User: The target is an Amphi-Trp domain-containing protein from Halobacteriales: MSETTDFESELSRSEVAEYLHELANEFVDEEAPMTVPVGNKEVTLHPSPTVSCETSVTERSPMLGTDKEEVVVSLSWSPSNE
The starting antibody Fv is: VH: QVQLVQSGAEVKKPGSSVKVSCKASGGSIANRLNSWVRQAPGQGLEWMGWIQLKLRSTNYAQKFQGRVIITADESSNTAYMELNSLKSEDTAVYYCAKGTKLKTGSSVVSLNGIFVIWGQGTMVTVSS VL: DIVLTQTPLSLPVSLGDQASISCRSSQSLLYFDGNNRLHWYLQKPGQSPKLLIYKASNRVSGVPDRFSGSGSGTDFTLKISRVEAEDLGVYFCSQRGLFYTTTFGAGTKLELK

Folding the sequences together gives this model.
């Protein structure tokens, strides 16, 4: 069974930086489950001590329209039970 | 639950410095923001800054930039606020404060930069 | 800098009255996540402030339901449906900006007539 919570918005670079800082606060708080804000929702997760991290960068130059650049950071783990 | 206990009242002369401590119990000082807020007698609340020890990040209100130093020591579970070049206008009660996570039905809300847990306050009097 | 303007600065009441306190922000406090970053605190004499309402309308657990917060963007209201003696003190609104910066309103003193 699979569930997805997602949200899309346009943010300034400063707002992106704040969101990343918020996620960093959740990772370093080892005394509580991780709370991830997704729009106006909060999703509770249970990271393992070691987390898989994959980073990919895409650079696109279409014939029509503008160039596009994308960074994807994928963080994954098997949930910690205790 | 996390509790914050601050150092005792201080009387200081203009031009000197004060360092107020804030000891946490029931949780680590290092896991969330440790914020400082002051209140002059009969006046409102004024945010001074915060530290996030594990991220080695600080942010100070512009009014205090250059005079305030906020630090923390994980081994003693204590945060500190140092205010230099004291003036009579710095006479105030100084509070440390932290956010926390609140359970709301089936979800949890993380309250960072929102002051849920407060120390008891430290009166600092600056007089000649 | 974001300025929060509270009105009134002093609010004399009788016990059992309804009370209403306004907080107006110089800039919208409705952020990209759909939340208003406006919070309400009560400070009773000789005590540290206590958080009552977070994100405009959410009561902290243990805060009586006679307290309600409303508003969005720049205009916010805290209402107390029936004032009790334990509700007397100074009420502050606050806003949380980017990178956890904070400003407070000047306060509204709720006091007996």
């Amino acid at each position: 069974m699979s569930e997805t919570t997602d949200f899309e918005s346009e943010l300034s670079r400063s707002e992106v930086a704040e969101y990343l800082h918020e996620l960093a606060n959740e990772f370093v708080d080892e005394e509580a489950p991780m709370t991830v804000p997704v729009g106006n929702k909060e999703v509770t997760l249970h990271p393992s001590p070691t987390v898989s991290c994959e980073t990919s960068v895409t650079e696109r130059s279409p014939m029509l329209g503008t160039d596009k650049e994308e960074v994807v950071v994928s963080l994954s783990w098997s949930p910690s039970n205790e | 639950q996390v509790q914050l206990v601050q150092s005792g009242a201080e009387v200081k002369k203009p031009g000197s410095s004060v360092k107020v401590s804030c000891k946490a119990s029931g949780g680590s000082i290092a896991n969330r923001l440790n914020s400082w807020v002051r209140q002059a007698p009969g006046q409102g609340l004024e945010w001074m800054g915060w530290i996030q020890l594990k991220l080695r990040s600080t942010n100070y209100a512009q009014k205090f930039q250059g005079r305030v130093i906020i630090t923390a020591d994980e081994s003693s579970n204590t945060a500190y606020m140092e205010l230099n070049s004291l003036k009579s206008e710095d006479t105030a009660v100084y509070y440390c404060a932290k956010g926390t996570k609140l359970k709301t039905g089936s979800s949890v809300v993380s309250l960072n930069g929102i002051f849920v847990i407060w120390g008891q306050g430290t009166m600092v009097t600056v007089s000649s | 800098d974001i300025v929060l303007t509270q009105t009134p600065l002093s609010l004399p009441v009788s016990l059992g009255d309804q009370a209403s306190i306004s907080c107006r922000s110089s800039q919208s406090l409705l952020y990209f996540d759909g939340n208003n970053r406006l919070h309400w605190y009560l400070q009773k004499p000789g005590q540290s402030p206590k958080l009552l309402i977070y994100k405009a309308s959410n009561r902290v657990s243990g805060v009586p339901d006679r307290f309600s917060g409303s508003g969005s963007g720049t205009d916010f209201t805290l209402k107390i449906s029936r004032v009790e003696a334990e509700d007397l003190g100074v009420y502050f609104c606050s806003q949380r900006g980017l990178f956890y910066t904070t400003t407070f309103g000047a306060g509204t003193k709720l006091e007996l007539k």
Where is the site?

Reply: It centers on an acidic helix running from S14 to V28, extending to nearby loops and to strand residues such as T35 and T44. All structures and effects here are computed predictions, not measurements. Numbering is sequential along each chain, and residues without a chain label belong to the target.

User: Take heavy-chain R to K at position 32 and W to Y at position 50. The CDR-H1 arginine forms a salt bridge with D29, and the CDR-H2 tryptophan grazes H21. Would this mutant outcompete the parent sequence?

Reply: Plausibly not; the predictions look evenly matched. Lysine keeps the salt bridge and tyrosine still grazes H21, so preserving charge and aromatic character seems sufficient.

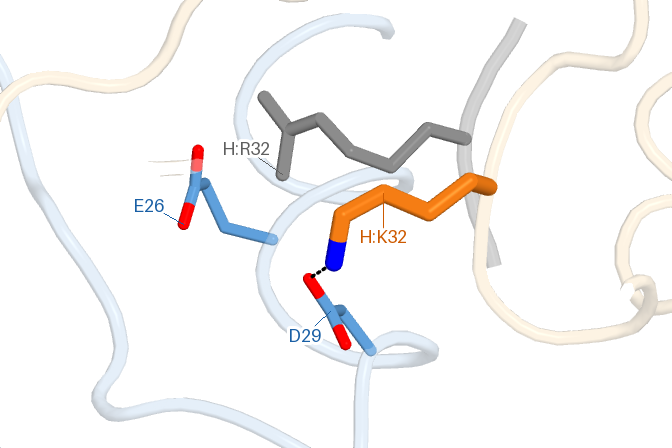
Heavy-chain R to K at position 32 near E26 and D29, with the old side chain gray, the new one orange and target residues blue. Throughout, dashed lines are the polar contacts of just the one model drawn; the text follows the consensus of the predictions, so the two can differ.

User: Consider light-chain N to T at position 35 and Y to N at position 100. The CDR-L1 asparagine brushes N40; the CDR-L3 tyrosine lies against H21 and hydrogen-bonds to E22 and N25. Is affinity likely to rise or fall?

Reply: Likely neither; predicted affinity holds. Threonine makes no lasting contact, while the new asparagine keeps the E22 bond. Heavy-chain W50 and light-chain F99 now pack against H21, perhaps covering for the missing ring.

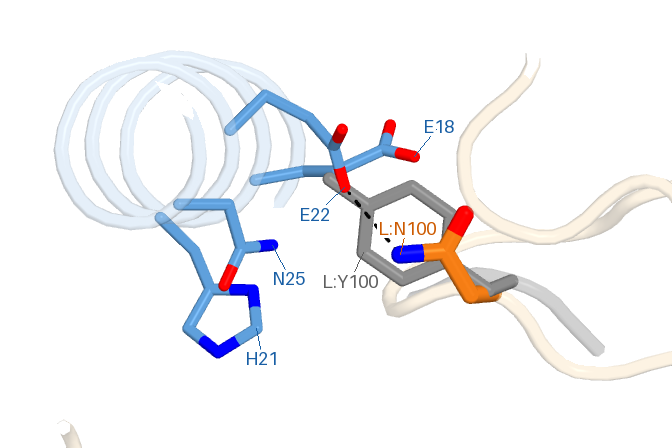
Light-chain Y to N at position 100, with E18, H21, E22 and N25.

User: Next come heavy-chain L to Q at position 55 and light-chain F to Y at position 99. The CDR-H2 leucine rests on A24, N25 and V28; the CDR-L3 phenylalanine on A17 and E18. Does this mutant hold on as well?

Reply: No, it is predicted to hold on less well. The model cannot place it reliably, so there are no contacts to interpret. Both substitutions add polarity against partly nonpolar surface, and either could be responsible.

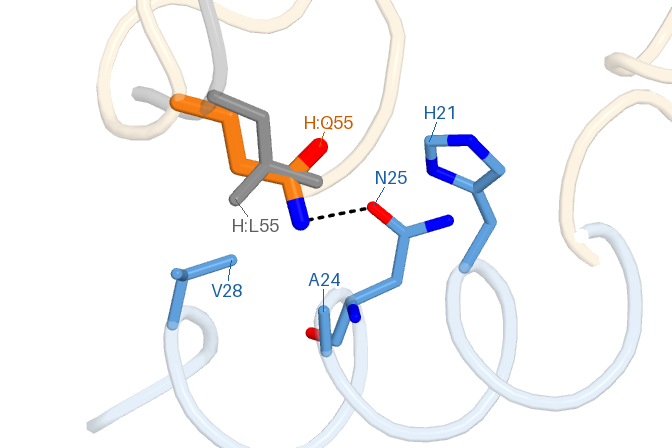
Heavy-chain L to Q at position 55, with H21, A24, N25 and V28.

User: In what direction would light-chain G to I at position 97 and F to I at position 99 move binding? The glycine only skims E18, while the phenylalanine covers A17 and E18.

Reply: Predicted binding stays put. Light-chain I97 still skims E18, and light-chain I99 settles against H21. Some hydrogen bonds vanish and contacts appear elsewhere, but another nonpolar side chain apparently serves at position 99.

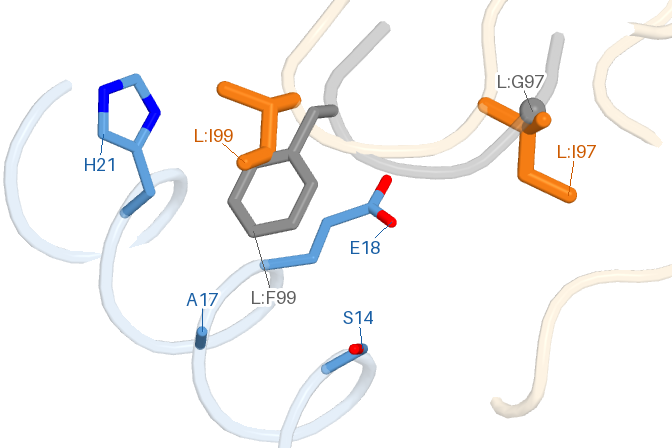
Light-chain G to I at position 97 and F to I at position 99, with S14, A17, E18 and H21.

User: Now pair heavy-chain L to Q at position 55, over A24, N25 and V28, with light-chain F to E at position 32, where the CDR-L1 ring touches L11 and E15. Would that outcompete the parent sequence?

Reply: No, it is predicted to lose. Glutamine trades its packing for hydrogen bonds to H21 and N25, and glutamate touches only L11. Lost nonpolar contact or added negative charge could explain this. Both mutants with this glutamine lose, though it never appears alone.

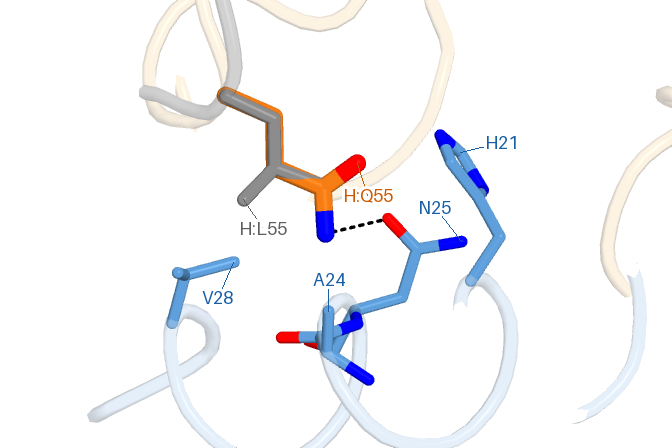
Heavy-chain L to Q at position 55, beside H21, A24, N25 and V28.

User: Assess light-chain L to E at position 98. This CDR-L3 leucine lies against E15 and E18.

Reply: It is predicted to gain affinity, and becomes the parent sequence. The glutamate sits against the like-charged E18, so its own contacts do not explain the gain. The benefit may be indirect: heavy-chain V108 gains backbone hydrogen bonds to T35 and T44, and heavy-chain W50 packs against H21.

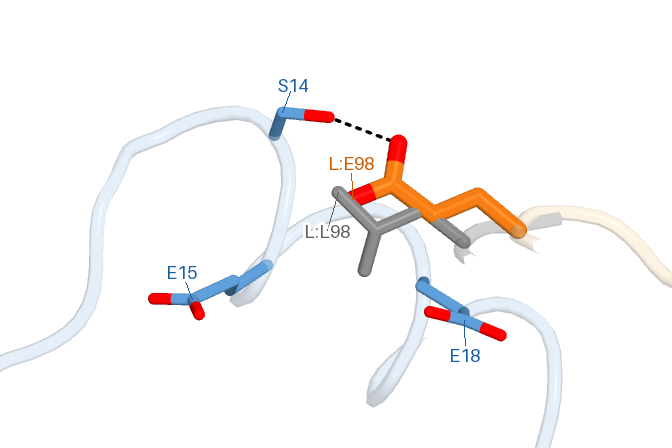
Light-chain L to E at position 98, with S14, E15 and E18.

User: Take heavy-chain N to T at position 34 and N to L at position 112. The first, in CDR-H1, has no stable target contact; the second, in CDR-H3, now only brushes N25 and E26. Does the mutant hold on as well?

Reply: Yes, and even better in the prediction, so both substitutions carry forward. Threonine stays off the target, while leucine packs against N25, as light-chain Y100 now does too. A snugger fit on the helix is a plausible reason, but neither substitution is isolated.

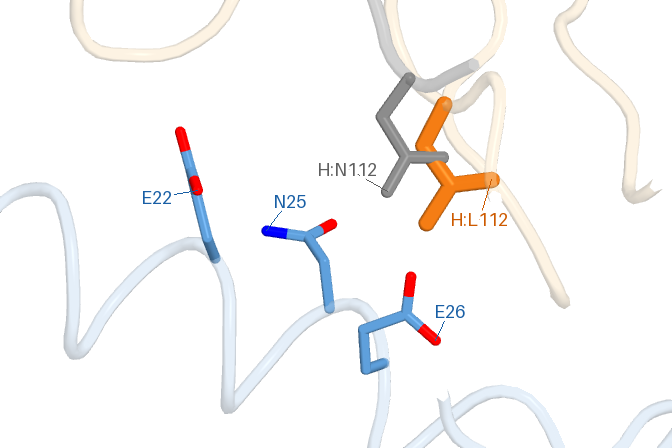
Heavy-chain N to L at position 112, with E22, N25 and E26.

User: Which way would heavy-chain S to T at position 110 and light-chain R to E at position 96 move binding? The CDR-H3 serine hydrogen-bonds to E26 and touches T35; the CDR-L3 arginine forms salt bridges with E18 and E22.

Reply: Downward, by prediction. Threonine keeps the E26 bond but leaves T35, and glutamate loses both salt bridges. Reversing a charge that faces two acids is the likelier cause, though threonine may contribute.

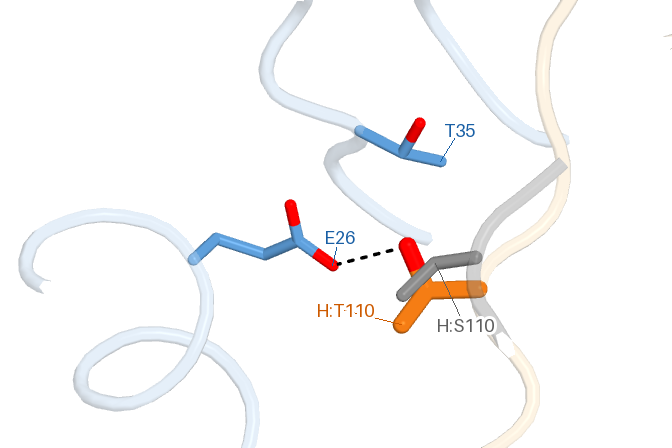
Heavy-chain S to T at position 110, with E26 and T35.

User: Consider heavy-chain V to I at position 108 and light-chain D to N at position 33. The CDR-H3 valine touches P33 and T44, with backbone bonds to T35 and T44; the CDR-L1 aspartate sits near the like-charged E22. Would this mutant outcompete the parent sequence?

Reply: Plausibly not; they are predicted to be about level. Isoleucine keeps P33 and T35 but loses T44. Asparagine removes the like charge, touches G39 and forms a backbone bond with N40. These small shifts may cancel, or simply matter little.

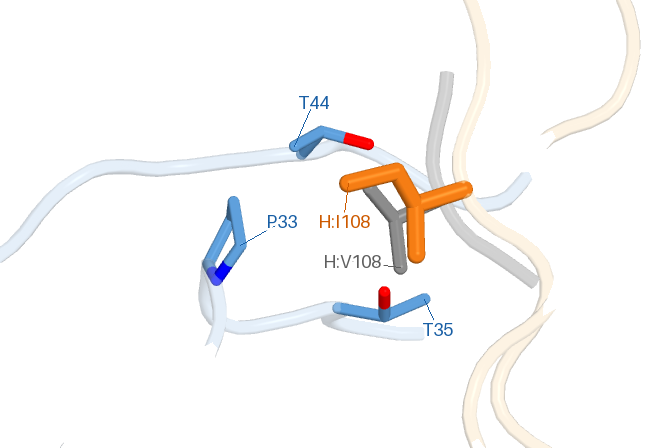
Heavy-chain V to I at position 108, with P33, T35 and T44.

User: Assess heavy-chain L to I at position 33 with F to I at position 115. The CDR-H1 leucine grazes N25, and the CDR-H3 phenylalanine makes no lasting target contact.

Reply: A gain in affinity is predicted, and this becomes the parent sequence. Neither isoleucine adds a contact, but heavy-chain L112 now reaches E26. The pair may subtly reposition the loops; the contacts cannot say which substitution matters.

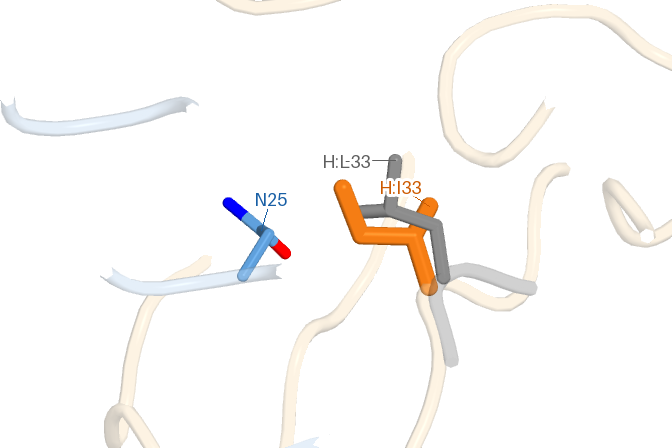
Heavy-chain L to I at position 33, with N25.

User: Next are heavy-chain L to I at position 112 and light-chain Y to K at position 100. The leucine lies against N25 and E26, the tyrosine against H21, E22 and N25. Does this mutant hold on as well?

Reply: No, its predicted hold is far weaker. Isoleucine keeps the leucine's contacts, but lysine finds no stable partner. Light-chain R96 also loses both salt bridges, and heavy-chain W50 leaves H21. Lysine is the likelier culprit, suggesting that positive charge cannot replace packing here, even beside an acidic helix.

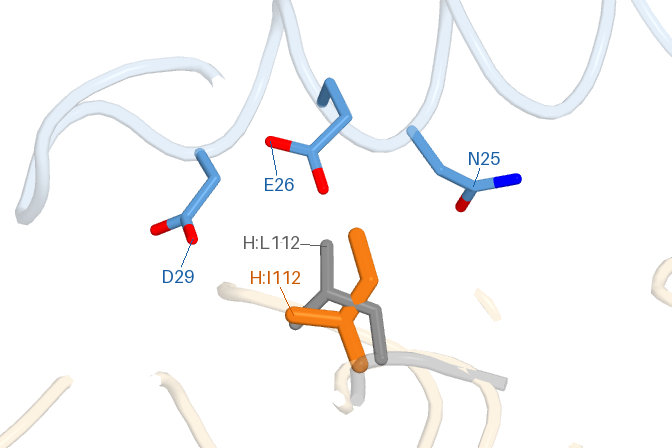
Heavy-chain L to I at position 112, with N25, E26 and D29.

User: Where would heavy-chain S to N at position 28 and S to M at position 110 take binding? The first serine, in CDR-H1, bonds to E31 through its backbone; the second bonds to E26 and touches T35.

Reply: Sharply downward in the model. Asparagine keeps the backbone bond. Methionine touches E26, T35 and P37 but lacks the E26 hydrogen bond, and heavy-chain V108 loses its backbone bonds to the strands. The longer side chain may push the loop out of place.

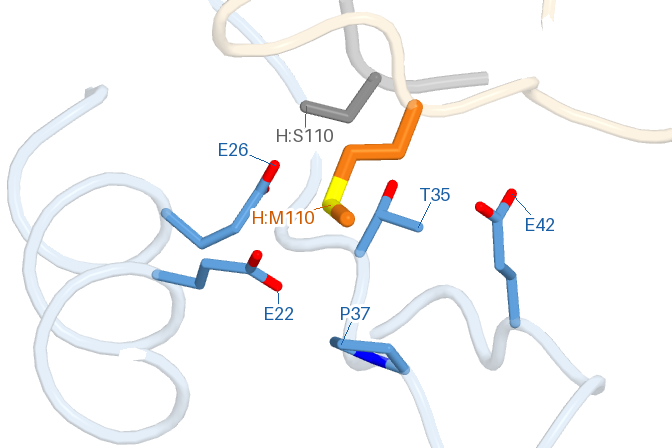
Heavy-chain S to M at position 110, with E22, E26, T35, P37 and E42.

User: Take heavy-chain S to A at position 110, the serine contacting E26 and T35, with light-chain F to Q at position 32, whose ring now covers L11, E15 and Y19. Would this outcompete the parent sequence?

Reply: No, it is predicted to lose by a wide margin. Alanine keeps T35 but has no hydroxyl for E26, and glutamine retains only L11. The missing hydrogen bond and the missing ring could each matter.

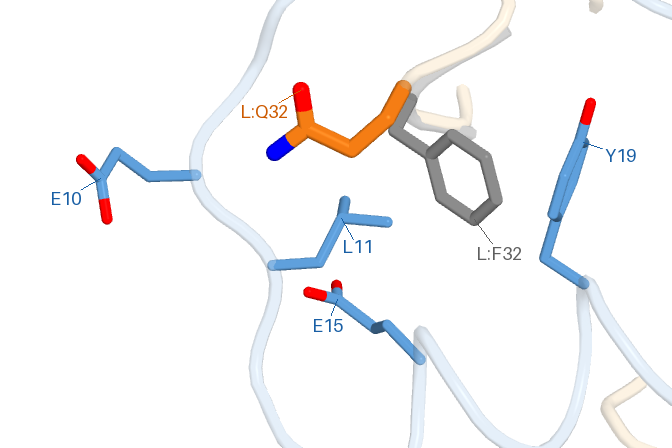
Light-chain F to Q at position 32, with E10, L11, E15 and Y19.

User: Assess heavy-chain S to I at position 106 with light-chain Y to F at position 100. The CDR-H3 serine skims T44, and the tyrosine rests on H21, E22 and N25.

Reply: Predicted affinity probably holds. Isoleucine also just skims T44, and phenylalanine keeps the tyrosine's packing, so the hydroxyl appears dispensable.

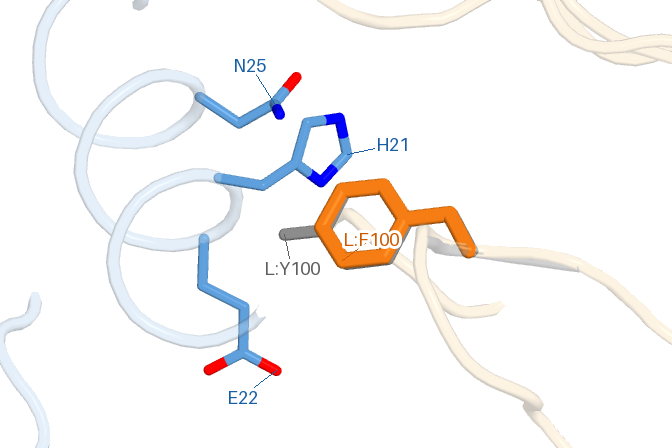
Light-chain Y to F at position 100, with H21, E22 and N25.

User: With light-chain Y to G at position 100, replacing that same ring on H21, E22 and N25, does the mutant hold on as well?

Reply: No, its predicted grip weakens. Glycine makes no stable contact, and heavy-chain L112 slips off N25. This position seems to need a side chain that engages the helix, as phenylalanine does, and as asparagine does in an earlier parent sequence.

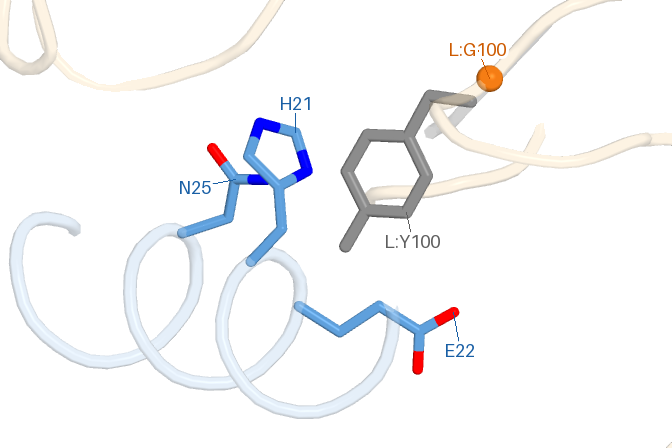
Light-chain Y to G at position 100, with H21, E22 and N25.

User: Which way would heavy-chain V to I at position 108 move binding on its own? The valine touches P33 and T44 and makes backbone bonds to T35 and T44.

Reply: It is expected to stay put. Isoleucine keeps only P33, and heavy-chain L112 loses N25. The contacts do not explain the tie, though it suggests those backbone bonds are not essential.

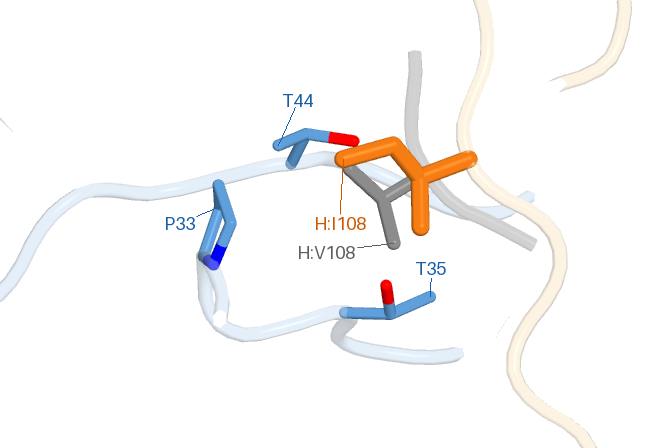
Heavy-chain V to I at position 108, beside P33, T35 and T44.

User: Which design is best overall?

Reply: It combines light-chain L to E at position 98 with heavy-chain L to I at position 33, N to T at position 34, N to L at position 112 and F to I at position 115. Its predicted binding is far better than the start's, with moderate confidence in the interface.
Its sequence is: VH: QVQLVQSGAEVKKPGSSVKVSCKASGGSIANRITSWVRQAPGQGLEWMGWIQLKLRSTNYAQKFQGRVIITADESSNTAYMELNSLKSEDTAVYYCAKGTKLKTGSSVVSLLGIIVIWGQGTMVTVSS VL: DIVLTQTPLSLPVSLGDQASISCRSSQSLLYFDGNNRLHWYLQKPGQSPKLLIYKASNRVSGVPDRFSGSGSGTDFTLKISRVEAEDLGVYFCSQRGEFYTTTFGAGTKLELK

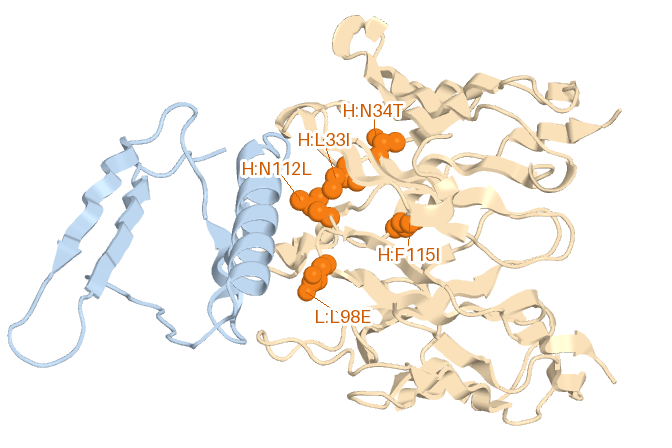
The final complex, with the target pale blue, the binder pale orange and side chains differing from the start as orange spheres.

User: What does this target want from a binder?

Reply: The predictions favor positive charges positioned to pair with its acids: light-chain R37 and R96 at E18 and E22, heavy-chain K101 at E26 and D29, and arginine or lysine at heavy-chain 32 beside D29. They favor nonpolar packing from heavy-chain L55 and L112 and light-chain F32, an aromatic ring at light-chain 100, and a small hydroxyl at heavy-chain 110 for E26. Glutamate beats leucine at light-chain 98, for unclear reasons.

They disfavor glycine at light-chain 100. With less certainty, because these substitutions come in pairs, they also disfavor lysine there, glutamate at light-chain 96, polar replacements at heavy-chain 55 or light-chain 32, and losing the hydroxyl at heavy-chain 110.